A phenylalanine on a β-strand lay at the centre of the site examined on the target, a peptidase inhibitor from Streptomyces. A 90-residue minibinder approached this aromatic ring, and the strands and loops around it, with its first and fourth helices. All complexes described here were computed models, and the binding outcomes drawn from them were predictions rather than measurements.

Target sequence: MKFGTRRSVAVLAAGMGVFAASLSSAPAAQADSLGCPVAYVCFYSADGATTGYFQDITATWQTLSASRGAAAVFNARLRNGALLHFTNGATRCVRPGENRNDLRKIGTVDKIRIVTSDNC

Starting binder sequence: MSERFEEILRLITTFVERNITDPKLRREMLKLLRKIRKEGGKDNSEKIKKYIREVIRIARENMSPDDFSFIPLIFLLKQLLAEVERAEAQ

Co-folded model of the target and the binder:
């Protein structure tokens, strides 16, 4: 899902073409949008599909639902680390611009907290 | 070029610095990204698009499609290209 609307991330990596004029509001040209919007932290399933988008800096953990157990994460922010919690108690920091594809080797990710520090 | 162009370009640069581990590939990509920044200051859309497409080509030729760094990188590069095209239409 692209920003701020329904959270359905019916994300398709099909062609680009967007465009243009494209957007006479409703072109299908957005089909190749598997990515992570700038300023978000995004989770991916083992199939490469985006399962969740997070942007809020929070003092407490945000519990993952569709992104629980994700295979990968990308922090598309210019600032602010993403602190991840796993069901086994492990934590990991994903720095701005950093991609991790090893989450399932660590455990089942179940919470995220975007923090003010870049290095958590 | 626009503020959004600069933000996407900065994010791509940080991405390459942190996630592309092959030093030769990283250096080649960073060189092209610096050219994109230089041409962005001149609003030279045709050269900017040429260099963006070259980074995409290098990524496709040298990274596995199963590499989780590949998909985010390609998406960011396509967003940068789309931003250039949006600016041209204005």
């Amino acid at each position: 899902m692209k920003f701020g609307t329904r959270r359905s991330v019916a994300v398709l990596a099909a062609g680009m073409g967007v465009f243009a004029a494209s957007l006479s509001s409703a072109p299908a040209a957005q089909a190749d949008s598997l990515g992570c919007p700038v300023a978000y932290v995004c989770f991916y399933s083992a199939d490469g599909a985006t399962t969740g988008y997070f942007q809020d800096i929070t003092a407490t953990w945000q519990t993952l639902s569709a992104s629980r157990g994700a295979a990968a994460v990308f922090n598309a922010r210019l600032r602010n680390g993403a602190l991840l919690h796993f069901t086994n108690g492990a934590t990991r920091c994903v720095r701005p611009g950093e991609n991790r594809n090893d989450l399932r080797k660590i455990g089942t990710v179940d919470k995220i907290r975007i923090v003010t520090s870049d290095n958590c | 070029m626009s503020e959004r162009f600069e933000e996407i370009l900065r994010l791509i640069t940080t991405f390459v610095e942190r996630n592309i581990t092959d030093p030769k590939l990283r250096r080649e990509m960073l060189k092209l990204l610096r050219k994109i920044r230089k041409e962005g200051g001149k609003d030279n859309s045709e050269k900017i698009k040429k260099y963006i497409r070259e980074v995409i080509r290098i990524a496709r030729e040298n990274m596995s499609p199963d590499d989780f760094s590949f998909i985010p990188l390609i998406f960011l590069l396509k967003q940068l290209l789309a931003e250039v095209e949006r600016a041209e239409a204005q």

In the starting model, binder Phe15, Pro72 and Leu76 surrounded that phenylalanine, target Phe74. Binder Asn19, Phe68 and Ser69 formed hydrogen bonds with target Asn99, while binder Glu7, Arg10 and Leu11 rested against target Leu78. Each candidate was made by editing the best binder so far, termed the reference, and was compared with it.

## Candidate 1: Arg18Met

For the Arg18Met variant, the interface with the target was predicted to bind about as well as before. In helix 1, Arg18 had lain against target Arg95 despite their like charges and had formed a hydrogen bond to the backbone of target Pro96. Methionine gave up that bond and contacted target Arg95, Gly97 and Glu98. Relief of charge repulsion may have offset the lost bond. The reference was unchanged.

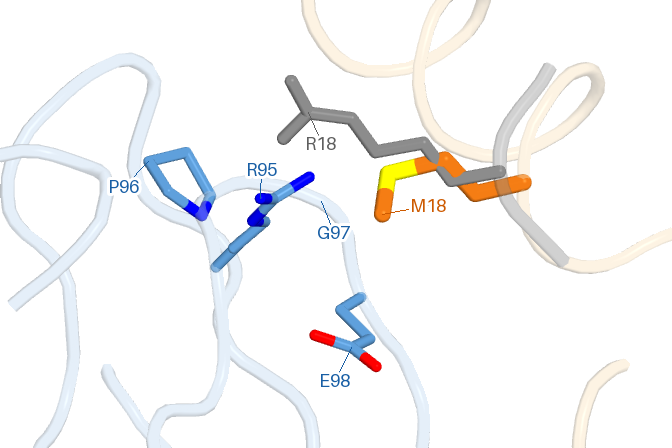
Arg18Met is shown beside target Arg95, Pro96, Gly97 and Glu98, with the old side chain in gray, the new one in orange and target residues in blue. Only one of the repeated predictions is pictured each time, with dashes for its possible hydrogen bonds; the text follows the consensus of the predictions, so the two can differ.

## Candidate 2: Phe15Asp

Judged against the reference, the Phe15Asp variant's predicted hold on the target was looser. Aspartate still met target Phe74 from helix 1, as phenylalanine had, but the pose shifted and the backbone of binder Phe68 lost its hydrogen bond to target Asn99. A carboxylate is costly to remove from water, and an aromatic neighbour probably offered little compensation. The edit was discarded.

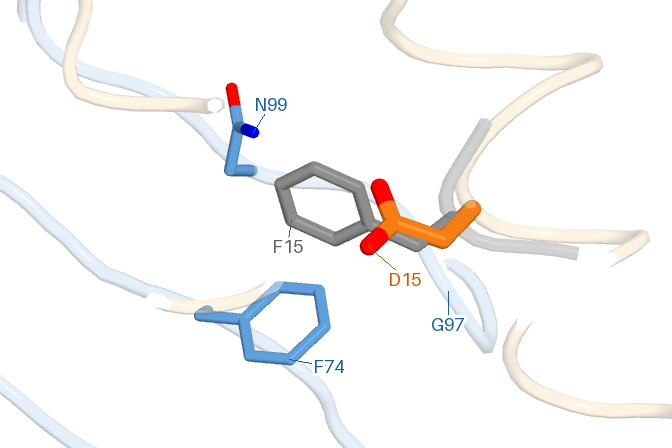
Phe15Asp is shown with target Phe74, Gly97 and Asn99.

## Candidate 3: Asn19His

Introduced into this binder, Asn19His was a large setback for predicted binding. Asn19, in helix 1, had formed hydrogen bonds to the backbone of target Gly97 and Asn99 and had nestled against target Glu98 and Asn99. The variant could not be placed reliably on the target, so its contacts were unknown. The bulkier imidazole plausibly could not reproduce the bonding geometry of the small amide. Asparagine was retained.

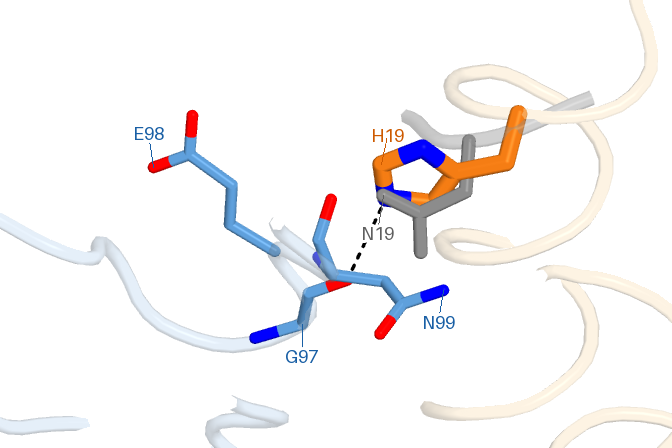
Asn19His is shown with target Gly97, Glu98 and Asn99.

## Candidate 4: Phe68Arg

For the Phe68Arg variant, the modelled interface bound worse. Phe68, in helix 4, had rested on target Ala72 and Asn101. Arginine preserved the Asn101 contact and the main-chain hydrogen bond to target Asn99, and added a bond to the backbone of target Ala46. However, it left Ala72, and binder Asn19 lost contact with target Glu98. The new polar bond apparently did not repay the loss of aromatic packing, and the edit was dropped.

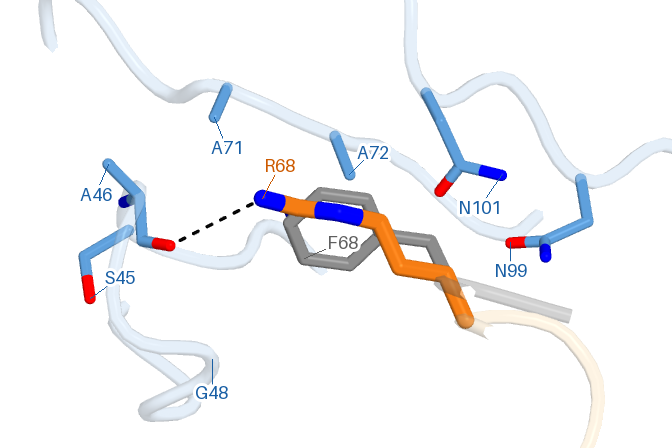
Phe68Arg is shown among target residues including Ala46, Ala72, Asn99 and Asn101.

## Candidate 5: Phe75Ala

Compared with the reference, the Phe75Ala variant had a firmer computed hold on the target. The helix 4 phenylalanine had pressed against target loop residues Gly35 and Cys36, whereas alanine only grazed target Leu34 and Gly35. The contacts alone did not explain the gain, although the ring may have crowded the loop more than it complemented it. This variant became the reference.

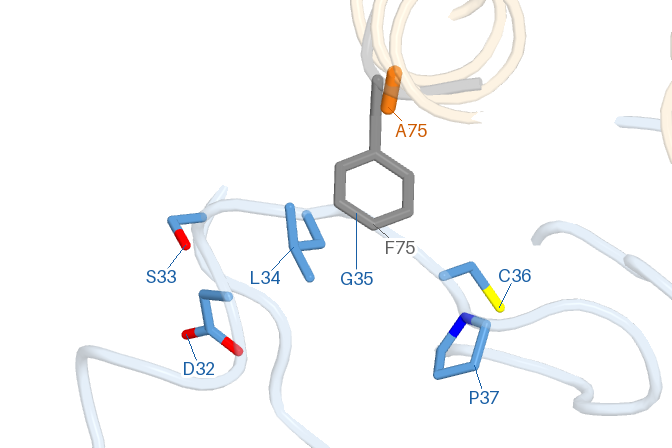
Phe75Ala is shown beside the target segment from Asp32 to Pro37.

## Candidate 6: Glu7Arg

In the binder now carrying Ala75, Glu7Arg was a neutral change for predicted binding. Both glutamate and arginine at this helix 1 position leaned on target Leu78. A leucine can meet the methylene groups of either side chain, which may be why reversing the charge mattered little. Glu7 was kept.

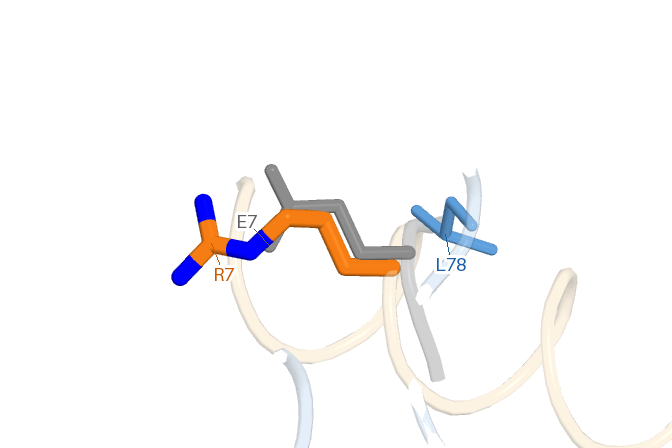
Glu7Arg is shown with target Leu78.

## Candidate 7: Ile8Pro

For the Ile8Pro variant, the interface was predicted to bind far worse. Ile8 had made only glancing contact with target Val38, yet the proline variant had no dependable bound arrangement. Proline lacks a backbone amide hydrogen and tends to break helices, so distortion of helix 1 was a likelier cause than the loss of so marginal a contact. The edit was rejected.

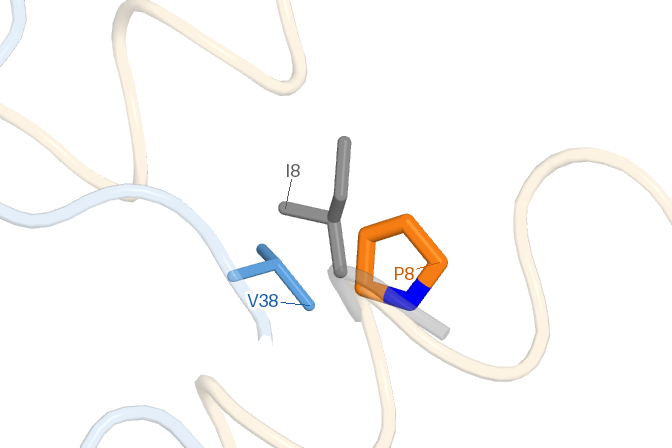
Ile8Pro is shown near target Val38, with the variant superimposed on the earlier design's pose.

## Candidate 8: Phe15Ala

Judged against the reference, the Phe15Ala variant's modelled hold was much firmer. Alanine maintained the contact with target Phe74 that the larger ring had made, although binder Ser69 lost its hydrogen bond to target Asn99. A methyl group may have let helix 1 settle more comfortably against Phe74. Aspartate, also smaller than phenylalanine, had fared worse in the starting binder, suggesting that nonpolar character mattered along with size. Ala15 joined Ala75 in the reference.

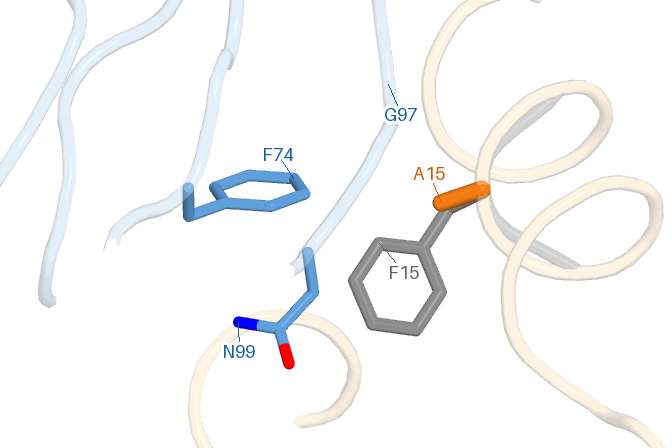
Phe15Ala is shown with target Phe74, Gly97 and Asn99.

## Candidate 9: Arg4Leu

Introduced into this binder, Arg4Leu left computed binding essentially unchanged. Neither arginine nor leucine, near the start of helix 1, made persistent contact with the target. The added hydrophobic surface thus appeared to have no partner, and the edit was not carried forward.

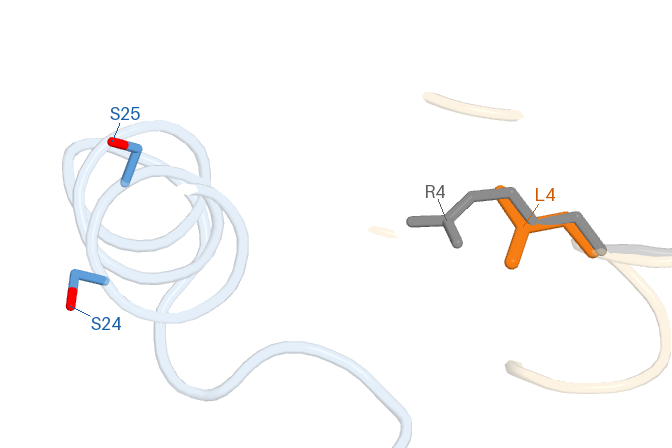
Arg4Leu is shown with target Ser24 and Ser25.

## Candidate 10: Asn19His

For the Asn19His variant, now built on Phe15Ala+Phe75Ala, the predicted interface bound far worse. The edit removed the amide that had bonded to the backbone of target Gly97 and Asn99, and again no trustworthy placement emerged. Reducing bulk one helical turn away, at binder position 15, had evidently not made histidine acceptable. Asn19 remained in the reference.

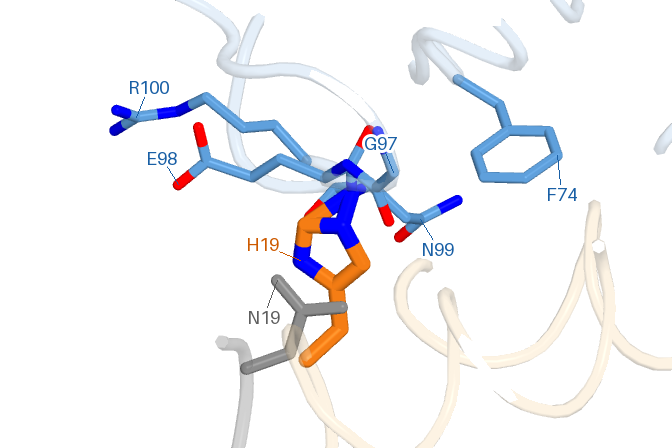
Asn19His is shown with target Phe74 and the stretch from Gly97 to Arg100.

## Candidate 11: Pro72Ile

Relative to the reference, the Pro72Ile variant was predicted to hold the target more firmly. Pro72, in helix 4, had contacted target Tyr44 and Phe74, of which isoleucine kept only Phe74. The pose shifted: binder Leu11 reached target Phe74 as binder Ala15 left it, binder Asn19 gained a hydrogen bond to target Asn99, and binder Phe68 exchanged target Ala46 for Phe3.

The benefit could have come from the branched hydrophobic side chain, from releasing proline's constraint on the helix, or from the accompanying rearrangement. Ile72 was adopted into the reference.

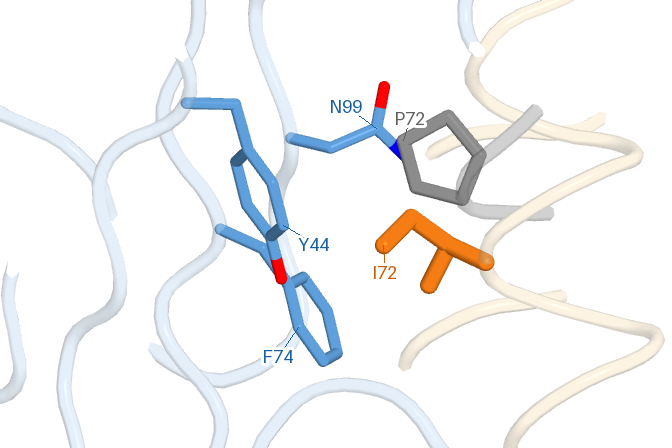
Pro72Ile is shown with target Tyr44, Phe74 and Asn99.

## Candidate 12: Ile71Leu

Placed in this binder, Ile71Leu was neutral for modelled binding. Isoleucine at this helix 4 position had by now come to rest on target Phe3, whereas leucine met target Leu34. One hydrophobic contact seemed to substitute for another of similar value, and Ile71 was kept.

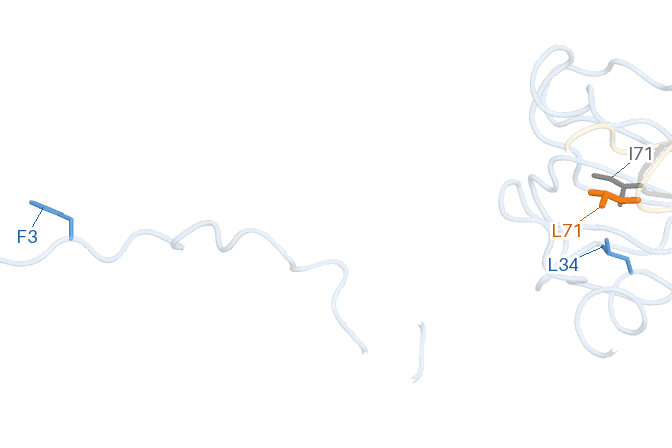
Ile71Leu is shown with target Phe3 and Leu34.

## Candidate 13: Arg18Ile

For the Arg18Ile variant, the computed interface bound much as before. Isoleucine lay against target Glu98 and gave up both arginine's contact with target Arg95 and its hydrogen bond to the target Pro96 backbone. As with methionine, removing a like-charge pairing may have balanced the losses. The reference retained Arg18.

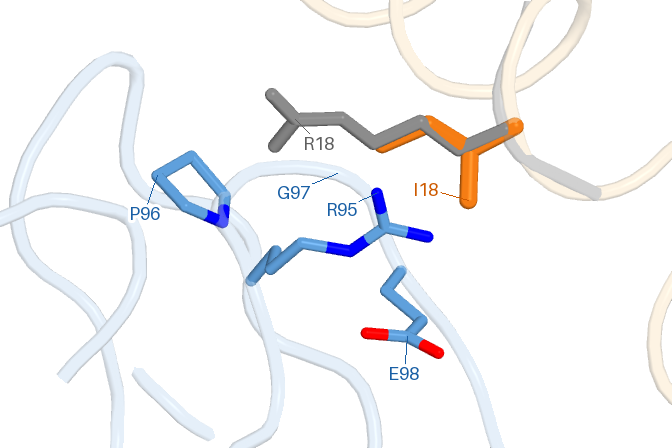
Arg18Ile is shown with target Arg95, Pro96, Gly97 and Glu98.

## Candidate 14: Arg18Asp

Judged against the reference, the Arg18Asp variant's predicted hold was far looser. A negative charge might have been expected to attract target Arg95, but aspartate made no such pair, lost the backbone hydrogen bond and merely brushed target Pro96, Gly97 and Glu98. Binder Asn19 also parted from target Glu98, and binder Ile71 from target Phe3.

Since methionine and isoleucine had been tolerated, the loss of arginine was an unlikely explanation. More plausibly, aspartate offered too little nonpolar surface and brought its charge near Glu98 and backbone carbonyls. The edit was discarded.

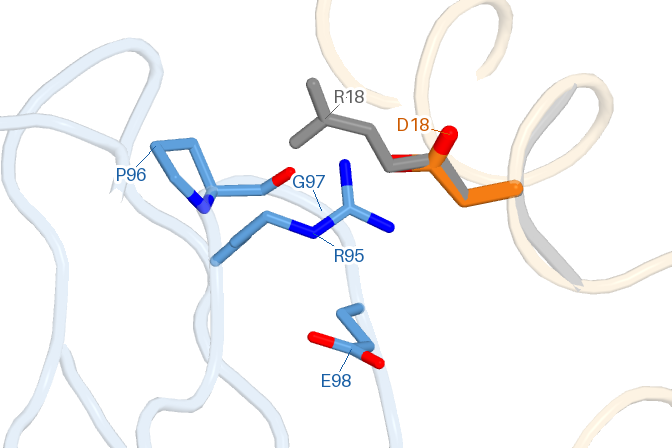
Arg18Asp is shown with target Arg95 to Glu98, with the old binder superimposed on the new pose.

## Candidate 15: Asp66Gly

Introduced into the loop before helix 4, Asp66Gly was a neutral change for predicted binding. Aspartate had skimmed target Met1 and Lys2, and glycine touched target Lys2 and Phe3 just as lightly. Any attraction between the aspartate and the lysine apparently contributed little. The reference stayed as it was.

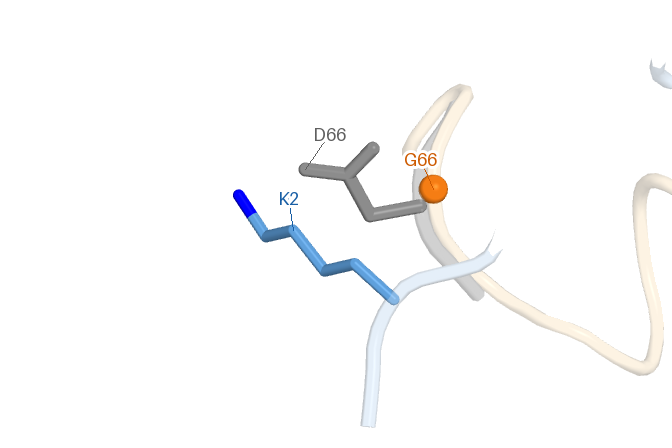
Asp66Gly is shown with target Lys2.

## Candidate 16: Lys78Gln

For the Lys78Gln variant, the interface was expected to bind about equally well. Neither lysine nor glutamine at this helix 4 position engaged the target consistently, so removing the positive charge probably disturbed nothing important at the interface. The edit was not retained.

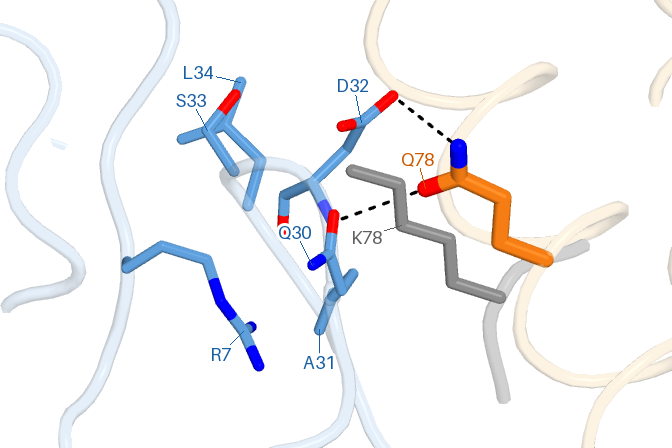
Lys78Gln is shown with target Arg7 and the segment from Gln30 to Leu34.

## Candidate 17: Lys78Arg

Set against the reference, the Lys78Arg variant's modelled hold was neither firmer nor looser. Arginine preserved the charge and offered more hydrogen-bond donors but, like lysine, found no lasting partner on the target. Together with the glutamine result, this suggested that the position lay outside the working interface. Lys78 was kept.

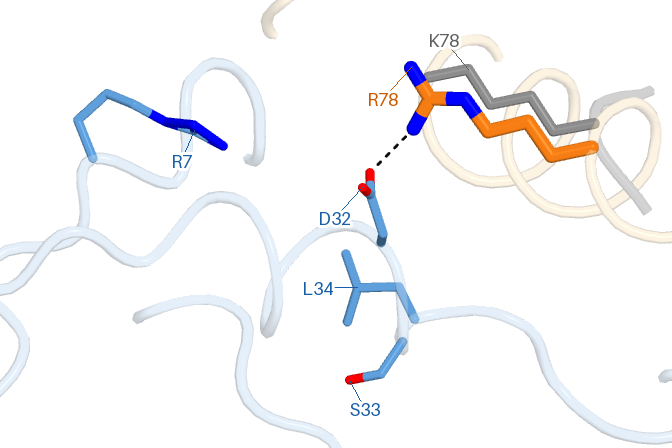
Lys78Arg is shown with target Arg7, Asp32, Ser33 and Leu34.

## Candidate 18: Leu76Ile

Introduced into this binder, Leu76Ile made no appreciable difference to computed binding. Both isomers reached from helix 4 to target Phe74, so this contact appeared to tolerate a change in branching when size and hydrophobicity were preserved. Leu76 stayed in the reference.

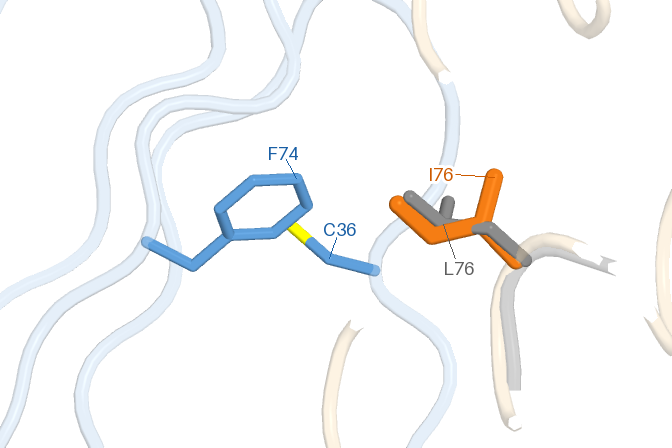
Leu76Ile is shown with target Cys36 and Phe74.

## Final design and site preferences

The best design overall was candidate 11, which carried Phe15Ala+Pro72Ile+Phe75Ala. It was predicted to bind far better than the starting binder, and its interface was modelled with confidence.

Final binder sequence: MSERFEEILRLITTAVERNITDPKLRREMLKLLRKIRKEGGKDNSEKIKKYIREVIRIARENMSPDDFSFIILIALLKQLLAEVERAEAQ

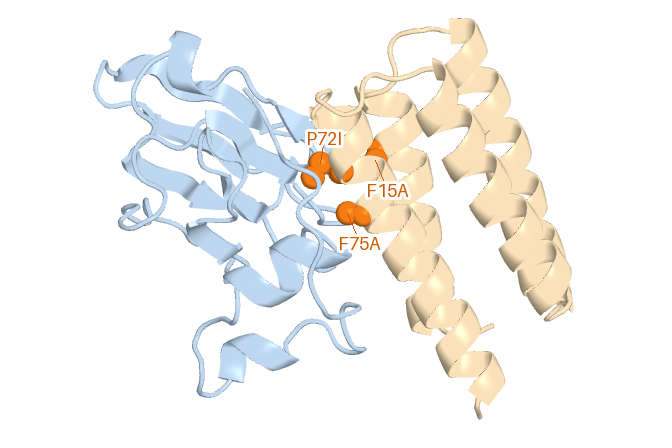
The whole final complex is shown with the target in pale blue, the binder in pale orange and the side chains changed by Phe15Ala+Pro72Ile+Phe75Ala as orange spheres.

The predictions favored aliphatic side chains around target Phe74, supplied by binder Leu11, Ile72 and either leucine or isoleucine at position 76. Beside this patch they favored binder Asn19, hydrogen-bonded to target Gly97 and Asn99, and the aromatic binder Phe68, which finally lay among target Phe3, Tyr44, Ala72, Val73 and Asn99 to Asn101. Binder Ser69 also bonded to target Asn99 in the final model, although it was never edited. At binder positions 15 and 75, alanine was preferred to phenylalanine, so a larger hydrophobic group was not necessarily a better one.

Binder position 18 accepted arginine, methionine or isoleucine, all with substantial aliphatic surface, and the edits tried at positions 4, 7, 66, 71 and 78 made little difference. The predictions disfavored aspartate at binder positions 15 and 18, histidine at 19, arginine at 68, and proline at position 8 within helix 1.